Tuning a nanobody against a streptococcal thioesterase domain protein

The target, a thioesterase domain-containing protein from Streptococcus: MSDNHLHEIRVFENFDMVSFEKGHVIVTTEVVDKSLNYYGFAHGGYIFTLCDQISGLVSISTGFDAVTLQSSINYLKSGKLGDTLLIDGRCVHDGRTTKVVDVTVTNQLKQEVAKATFTMFVTGKRKDD

The starting nanobody: QVQLQESGGGLVQAGGSLRLSCAASGGTVEPFIMAWFRQAPGKAREFAAGIDSLRGTIDYEDSVKGRFTISRDNAKNTMYLQMNSLKPEDTAVYYCAAGWGLLGAILSSESNYKYWGKGTQVTVSS

The site spans the target's loop from Val11 to Phe15, the strand from Asp16 to Glu21, a helical face bearing Gln53, Ile54, Leu57 and Ile60, and Arg126 near the C terminus. Numbering runs sequentially along each chain and follows no antibody scheme. All structures and outcomes here are computed, and none has been checked by experiment.

Every replacement is in the nanobody, and each trial is compared with the current lead, the best design up to that point.

What happens with p.Glu30Arg + p.Gly104Tyr? Predicted affinity rises, and both are carried forward. Position 30 in CDR1 has no stable target contact before or after, while Tyr104 in CDR3 just grazes the target's Val11, where glycine made no lasting contact. Elsewhere, the nanobody's Thr28 gains hydrogen bonds to the target backbone at Met17 and Val18. The gain may be indirect, and neither replacement can claim it alone.

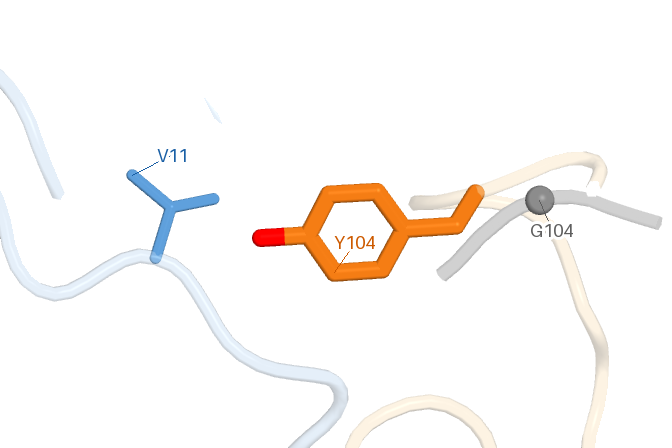
Position 104 in p.Gly104Tyr beside target Val11, with the old side chain gray, the new one orange and target residues blue. These views use one predicted model apiece and draw its polar contacts as dashes; the text counts only contacts that most of the models share.

How does p.Gly101Arg + p.Lys114Gly fare? Predicted affinity falls sharply, and the complex has no reliable pose. In the current lead's CDR3, the Gly101 backbone hydrogen-bonds to the target's Glu13, while Lys114 rests on Phe15 and forms a salt bridge with Asp16. Glycine cannot supply that charge pair, and arginine may crowd a close backbone approach. The lead stays.

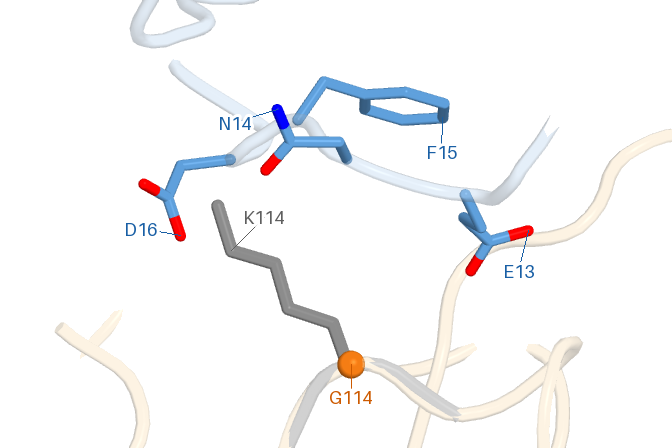
The p.Lys114Gly replacement, laid onto the earlier pose, with target Glu13, Asn14, Phe15 and Asp16.

What about p.Gly99Arg + p.Tyr115Lys, also in CDR3? The modelled interaction gets much weaker, so the pair is dropped. Gly99 only brushed the target's Glu13, but Tyr115 hydrogen-bonded to Asp16 and the Phe15 backbone. Positive charges might seem to suit this acidic patch, yet no dependable pose emerges, perhaps because shape and hydrogen-bond geometry matter more.

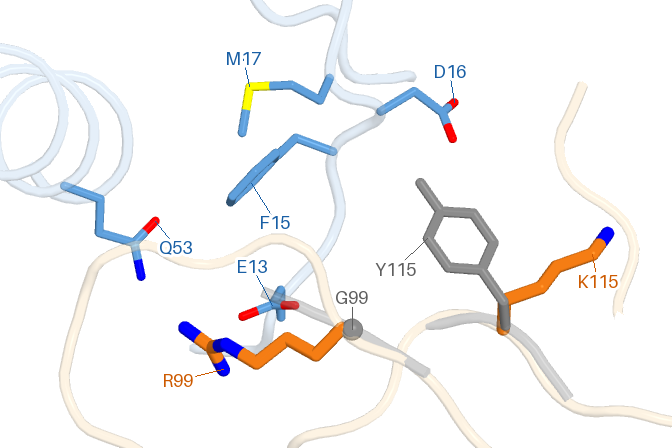
The p.Gly99Arg + p.Tyr115Lys variant, laid onto the earlier pose, near target Glu13, Phe15 and Asp16.

Where does p.Phe32Thr + p.Lys114Trp take the design? Predicted affinity is far lower, and the lead is unchanged. Phe32 in CDR1 sat against the target's Met17, Phe20 and Leu57, a hydrophobic patch that small, polar threonine would cover poorly. Tryptophan also gives up the salt bridge to the target's Asp16. Either loss could explain why the variant cannot be placed with confidence.

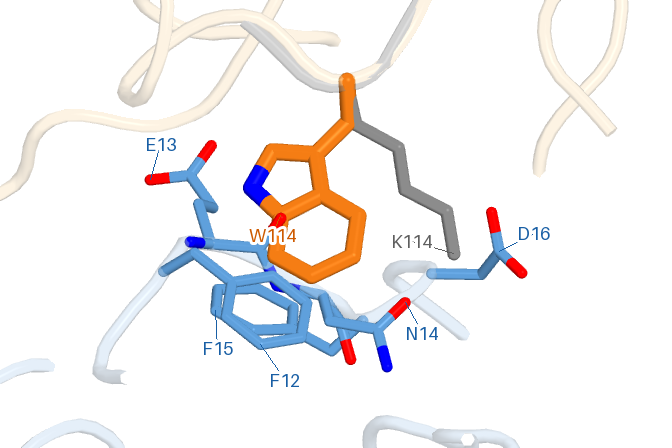
The p.Lys114Trp replacement, laid onto the earlier pose, beside the target stretch from Phe12 to Asp16.

What comes of p.Thr28Leu + p.Trp100Ile + p.Leu103Gln? The combination is predicted to impair binding severely and is discarded. Thr28 hydrogen-bonded to the target's strand. In CDR3, Trp100 lay against the target's Glu13, Phe15 and Met17 and bonded to the Phe15 backbone, while Leu103 touched Val11 and Phe12. The replacements remove a hydroxyl, shrink a broad ring and put an amide on a greasy surface. Without a trustworthy pose, their effects are hard to separate.

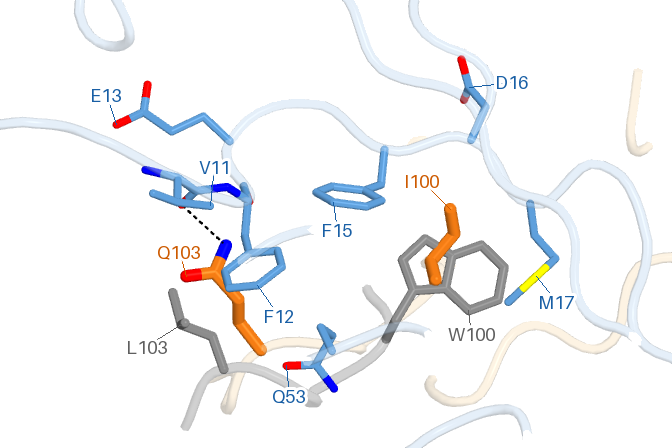
The p.Trp100Ile and p.Leu103Gln replacements with target residues including Val11, Phe12, Phe15 and Met17.

What is the effect of p.Phe32Ile + p.Leu102Ile? Predicted affinity decreases steeply, with no convincing pose, and the current lead holds. Leu102 in CDR3 nestled against the target's Phe15 and Leu57. Both new side chains are hydrophobic, but isoleucine branches closer to the backbone than leucine and lacks phenylalanine's flat ring. Greasiness alone appears insufficient at one or both positions.

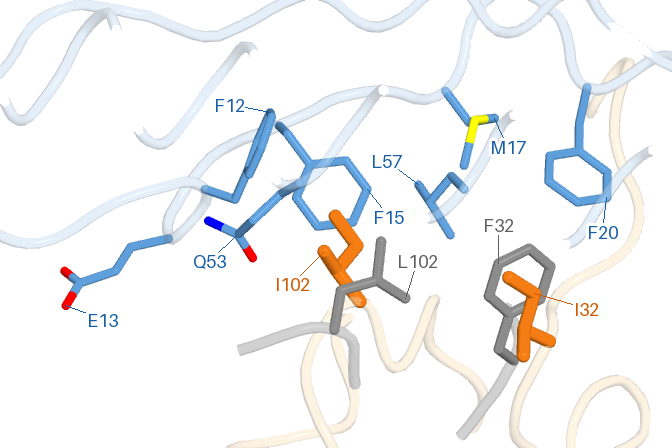
The p.Phe32Ile + p.Leu102Ile pair with target residues including Phe15, Met17, Phe20 and Leu57.

How does the interface respond to p.Leu54Phe + p.Ser111Phe? Predicted affinity is essentially unchanged, and neither is kept. In CDR2, Phe54 preserves leucine's contacts with the target's Ile60 and Arg126 and adds Phe20. In CDR3, where serine merely skimmed the target's Glu13, Phe111 reaches Arg10 and makes a backbone hydrogen bond with Glu13. However, the pose shifts, and the nanobody's Val29 and Phe32 lose the target's Phe20 and Leu57, respectively. Gains and losses seem to cancel.

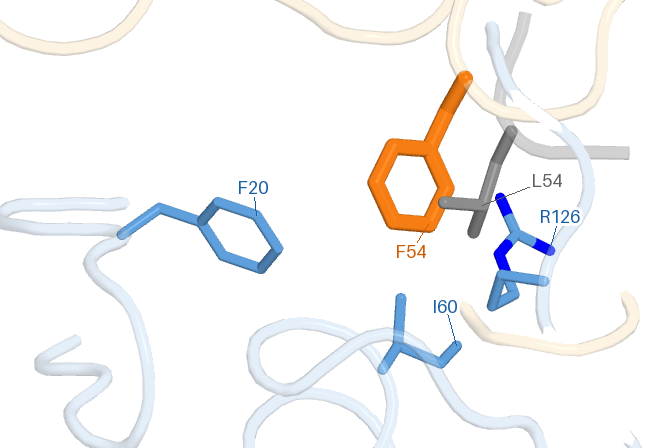
The p.Leu54Phe replacement with target Phe20, Ile60 and Arg126.

What does p.Phe32Tyr + p.Tyr115Ser do? The modelled interaction becomes far weaker, leaving the lead in place. No reliable pose is found. Tyrosine keeps the ring at 32 but may push a hydroxyl into the target's Met17, Phe20 and Leu57 patch. Serine keeps a hydroxyl at 115 but is probably too short to reach the target's Asp16.

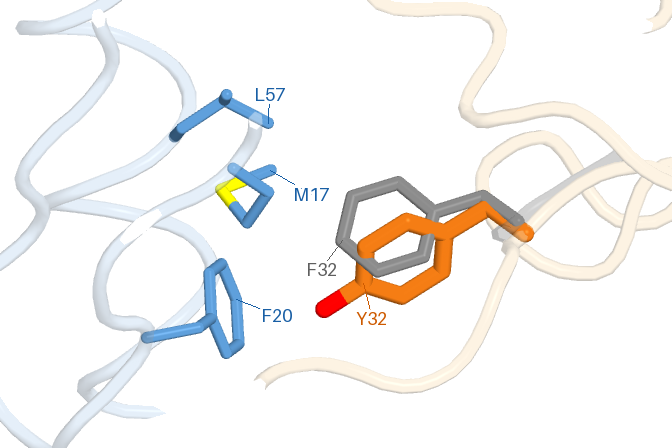
The p.Phe32Tyr replacement with target Met17, Phe20 and Leu57.

What about p.Val29Tyr + p.Leu102Ile + p.Leu103Ile? Predicted affinity increases, making this the current lead. In CDR1, Tyr29 retains valine's contacts with the target's Met17, Ser19 and Phe20, extends to Val18 and hydrogen-bonds to Glu21. Ile102 adds the target's Val27 and Ile54 to Phe15 and Leu57. Ile103 keeps Val11, trades Phe12 for Phe15 and Gln53, and bonds to Glu13 through its backbone.

The fuller packing plausibly outweighs the loss of the nanobody's Thr28 hydrogen bonds, though no single replacement is isolated. Since Ile102 is accommodated here, p.Phe32Ile becomes the likelier cause of that earlier pair's decline.

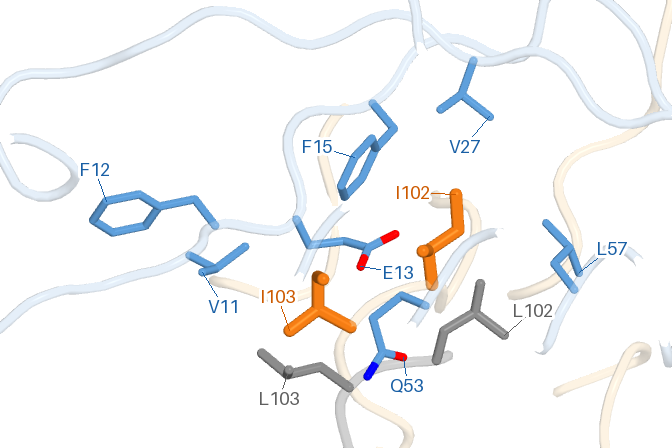
The p.Leu102Ile and p.Leu103Ile replacements with target residues including Val11, Phe15, Val27, Gln53 and Leu57.

How does p.Phe32Leu + p.Leu54Trp compare? Predicted affinity is much lower, the pose is uncertain, and the pair is set aside. Leucine removes the ring that lay on the target's Met17, Phe20 and Leu57. Leu54 touched the target's Leu57 and Ile60, with a backbone bond to Arg126. Phenylalanine was tolerated at 54, but tryptophan could be too large.

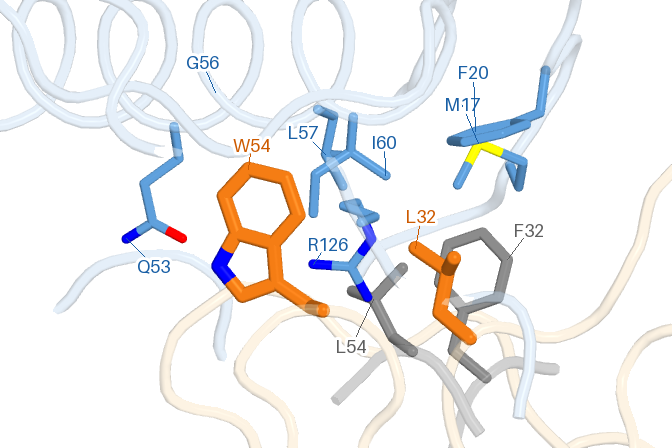
The p.Phe32Leu + p.Leu54Trp pair with target residues including Met17, Phe20, Leu57, Ile60 and Arg126.

What follows from p.Tyr29Trp + p.Tyr115Trp? These replacements are predicted to impair binding greatly, and both tyrosines stay. Tyr29 hydrogen-bonded to the target's Glu21, and Tyr115 to Asp16. Tryptophan is bulkier and holds its hydrogen-bond donor in a different place, so it may miss those carboxylates, although the variant yields no credible pose to check.

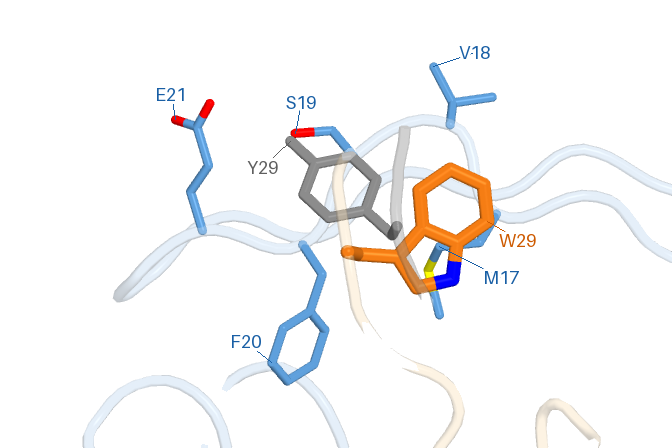
The p.Tyr29Trp replacement along the target strand from Met17 to Glu21.

And p.Ser111Ile + p.Asn112Ser? The modelled interaction gets stronger, and both join the current lead. These CDR3 positions make only glancing contact with the target's Glu13, before and after, so the contacts do not explain the gain. An effect on the loop's own shape is possible.

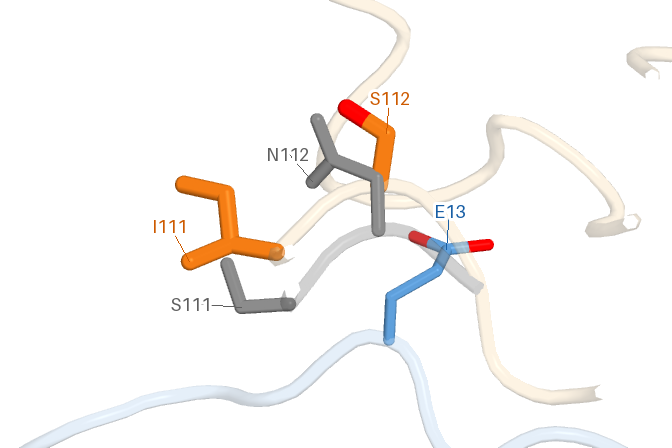
The p.Ser111Ile + p.Asn112Ser pair beside target Glu13.

What results from p.Arg30Glu + p.Gly56Lys + p.Ala105Gly? Predicted affinity falls a long way, and none is retained. Positions 30 and 105 lack steady target contacts in either form. Lys56 in CDR2 newly skims the target's charged tail from Arg126 to Asp129. Such light contact hardly accounts for the drop, which could instead reflect altered charge or loop flexibility.

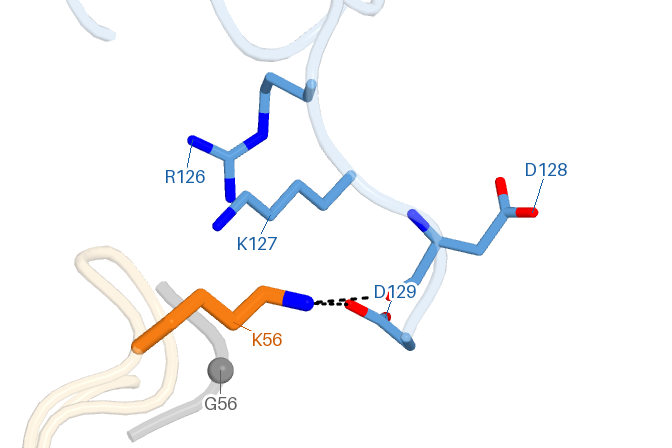
The p.Gly56Lys replacement with target Arg126, Lys127, Asp128 and Asp129.

How does p.Tyr104Phe + p.Ser112Pro turn out? Predicted affinity decreases, so the lead stands. In the current lead, Tyr104 hydrogen-bonds to the target's Val11 backbone. Phenylalanine loses that bond while keeping its own backbone bond to Glu13. Pro112, like serine, only brushes the target's Glu13. The nanobody's Trp100 also loses its hold on the target's Phe15, and Lys114 its contact with Asn14. The missing hydroxyl is a plausible cause, but proline may also distort the loop.

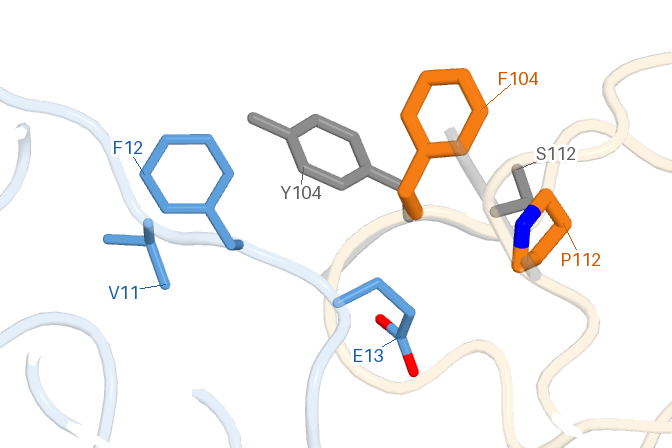
The p.Tyr104Phe + p.Ser112Pro pair with target Val11, Phe12 and Glu13.

What happens with p.Ile103Leu + p.Tyr104His + p.Lys114Glu? The modelled interaction weakens drastically, no firm pose remains, and all are dropped. Ile103 lay against the target's Val11, Phe15 and Gln53, but leucine served there in earlier leads. Histidine may fall short of the target's Val11 backbone. Glutamate is the strongest suspect, since it would turn the salt bridge with the target's Asp16 into a repulsion.

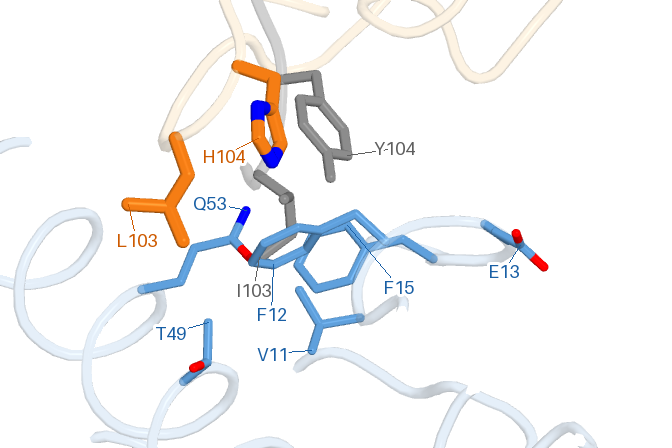
The p.Ile103Leu and p.Tyr104His replacements with target residues including Val11, Glu13, Phe15 and Gln53.

The best design overall carries p.Val29Tyr + p.Glu30Arg + p.Leu102Ile + p.Leu103Ile + p.Gly104Tyr + p.Ser111Ile + p.Asn112Ser. Its predicted affinity is far higher than that of the starting nanobody, and its interface is modelled with confidence.

Its sequence: QVQLQESGGGLVQAGGSLRLSCAASGGTYRPFIMAWFRQAPGKAREFAAGIDSLRGTIDYEDSVKGRFTISRDNAKNTMYLQMNSLKPEDTAVYYCAAGWGIIYAILSSEISYKYWGKGTQVTVSS

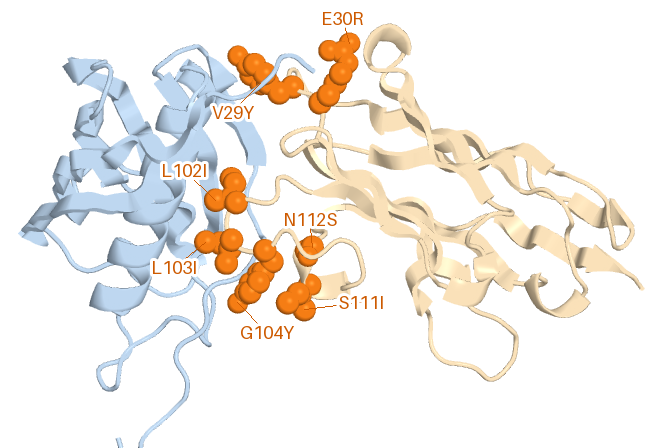
The final complex, with the target pale blue, the nanobody pale orange and side chains that differ from the start as orange spheres.

For this target, the predictions favor well-fitted hydrophobic side chains bordered by hydrogen bonds. The nanobody's Phe32 covers the target's Met17, Phe20 and Leu57, and Trp100 covers Phe15 and Met17. Isoleucines at 102 and 103 fill the surface between the target's Phe15 and its helix, while leucine at 54 meets Ile60. The nanobody backbone from Gly101 to Tyr104 holds the target's Glu13.

Around that core, the predictions favor tyrosines at nanobody positions 29, 104 and 115, bonding respectively to the target's Glu21, Val11 backbone and Asp16, and a lysine at 114 to pair with Asp16. Arg30, Ile111 and Ser112 belong to the favored design without a clear role in its contacts.

The changes to avoid are replacing Phe32 or Trp100, removing the positive charge at 114, exchanging those tyrosines even for other aromatics, and putting bulk at Gly99 or Gly101. Each was tested only alongside other replacements, so these cautions are inferences from predicted outcomes, best supported at 32, 114 and 115, where several different side chains all appear in much poorer designs.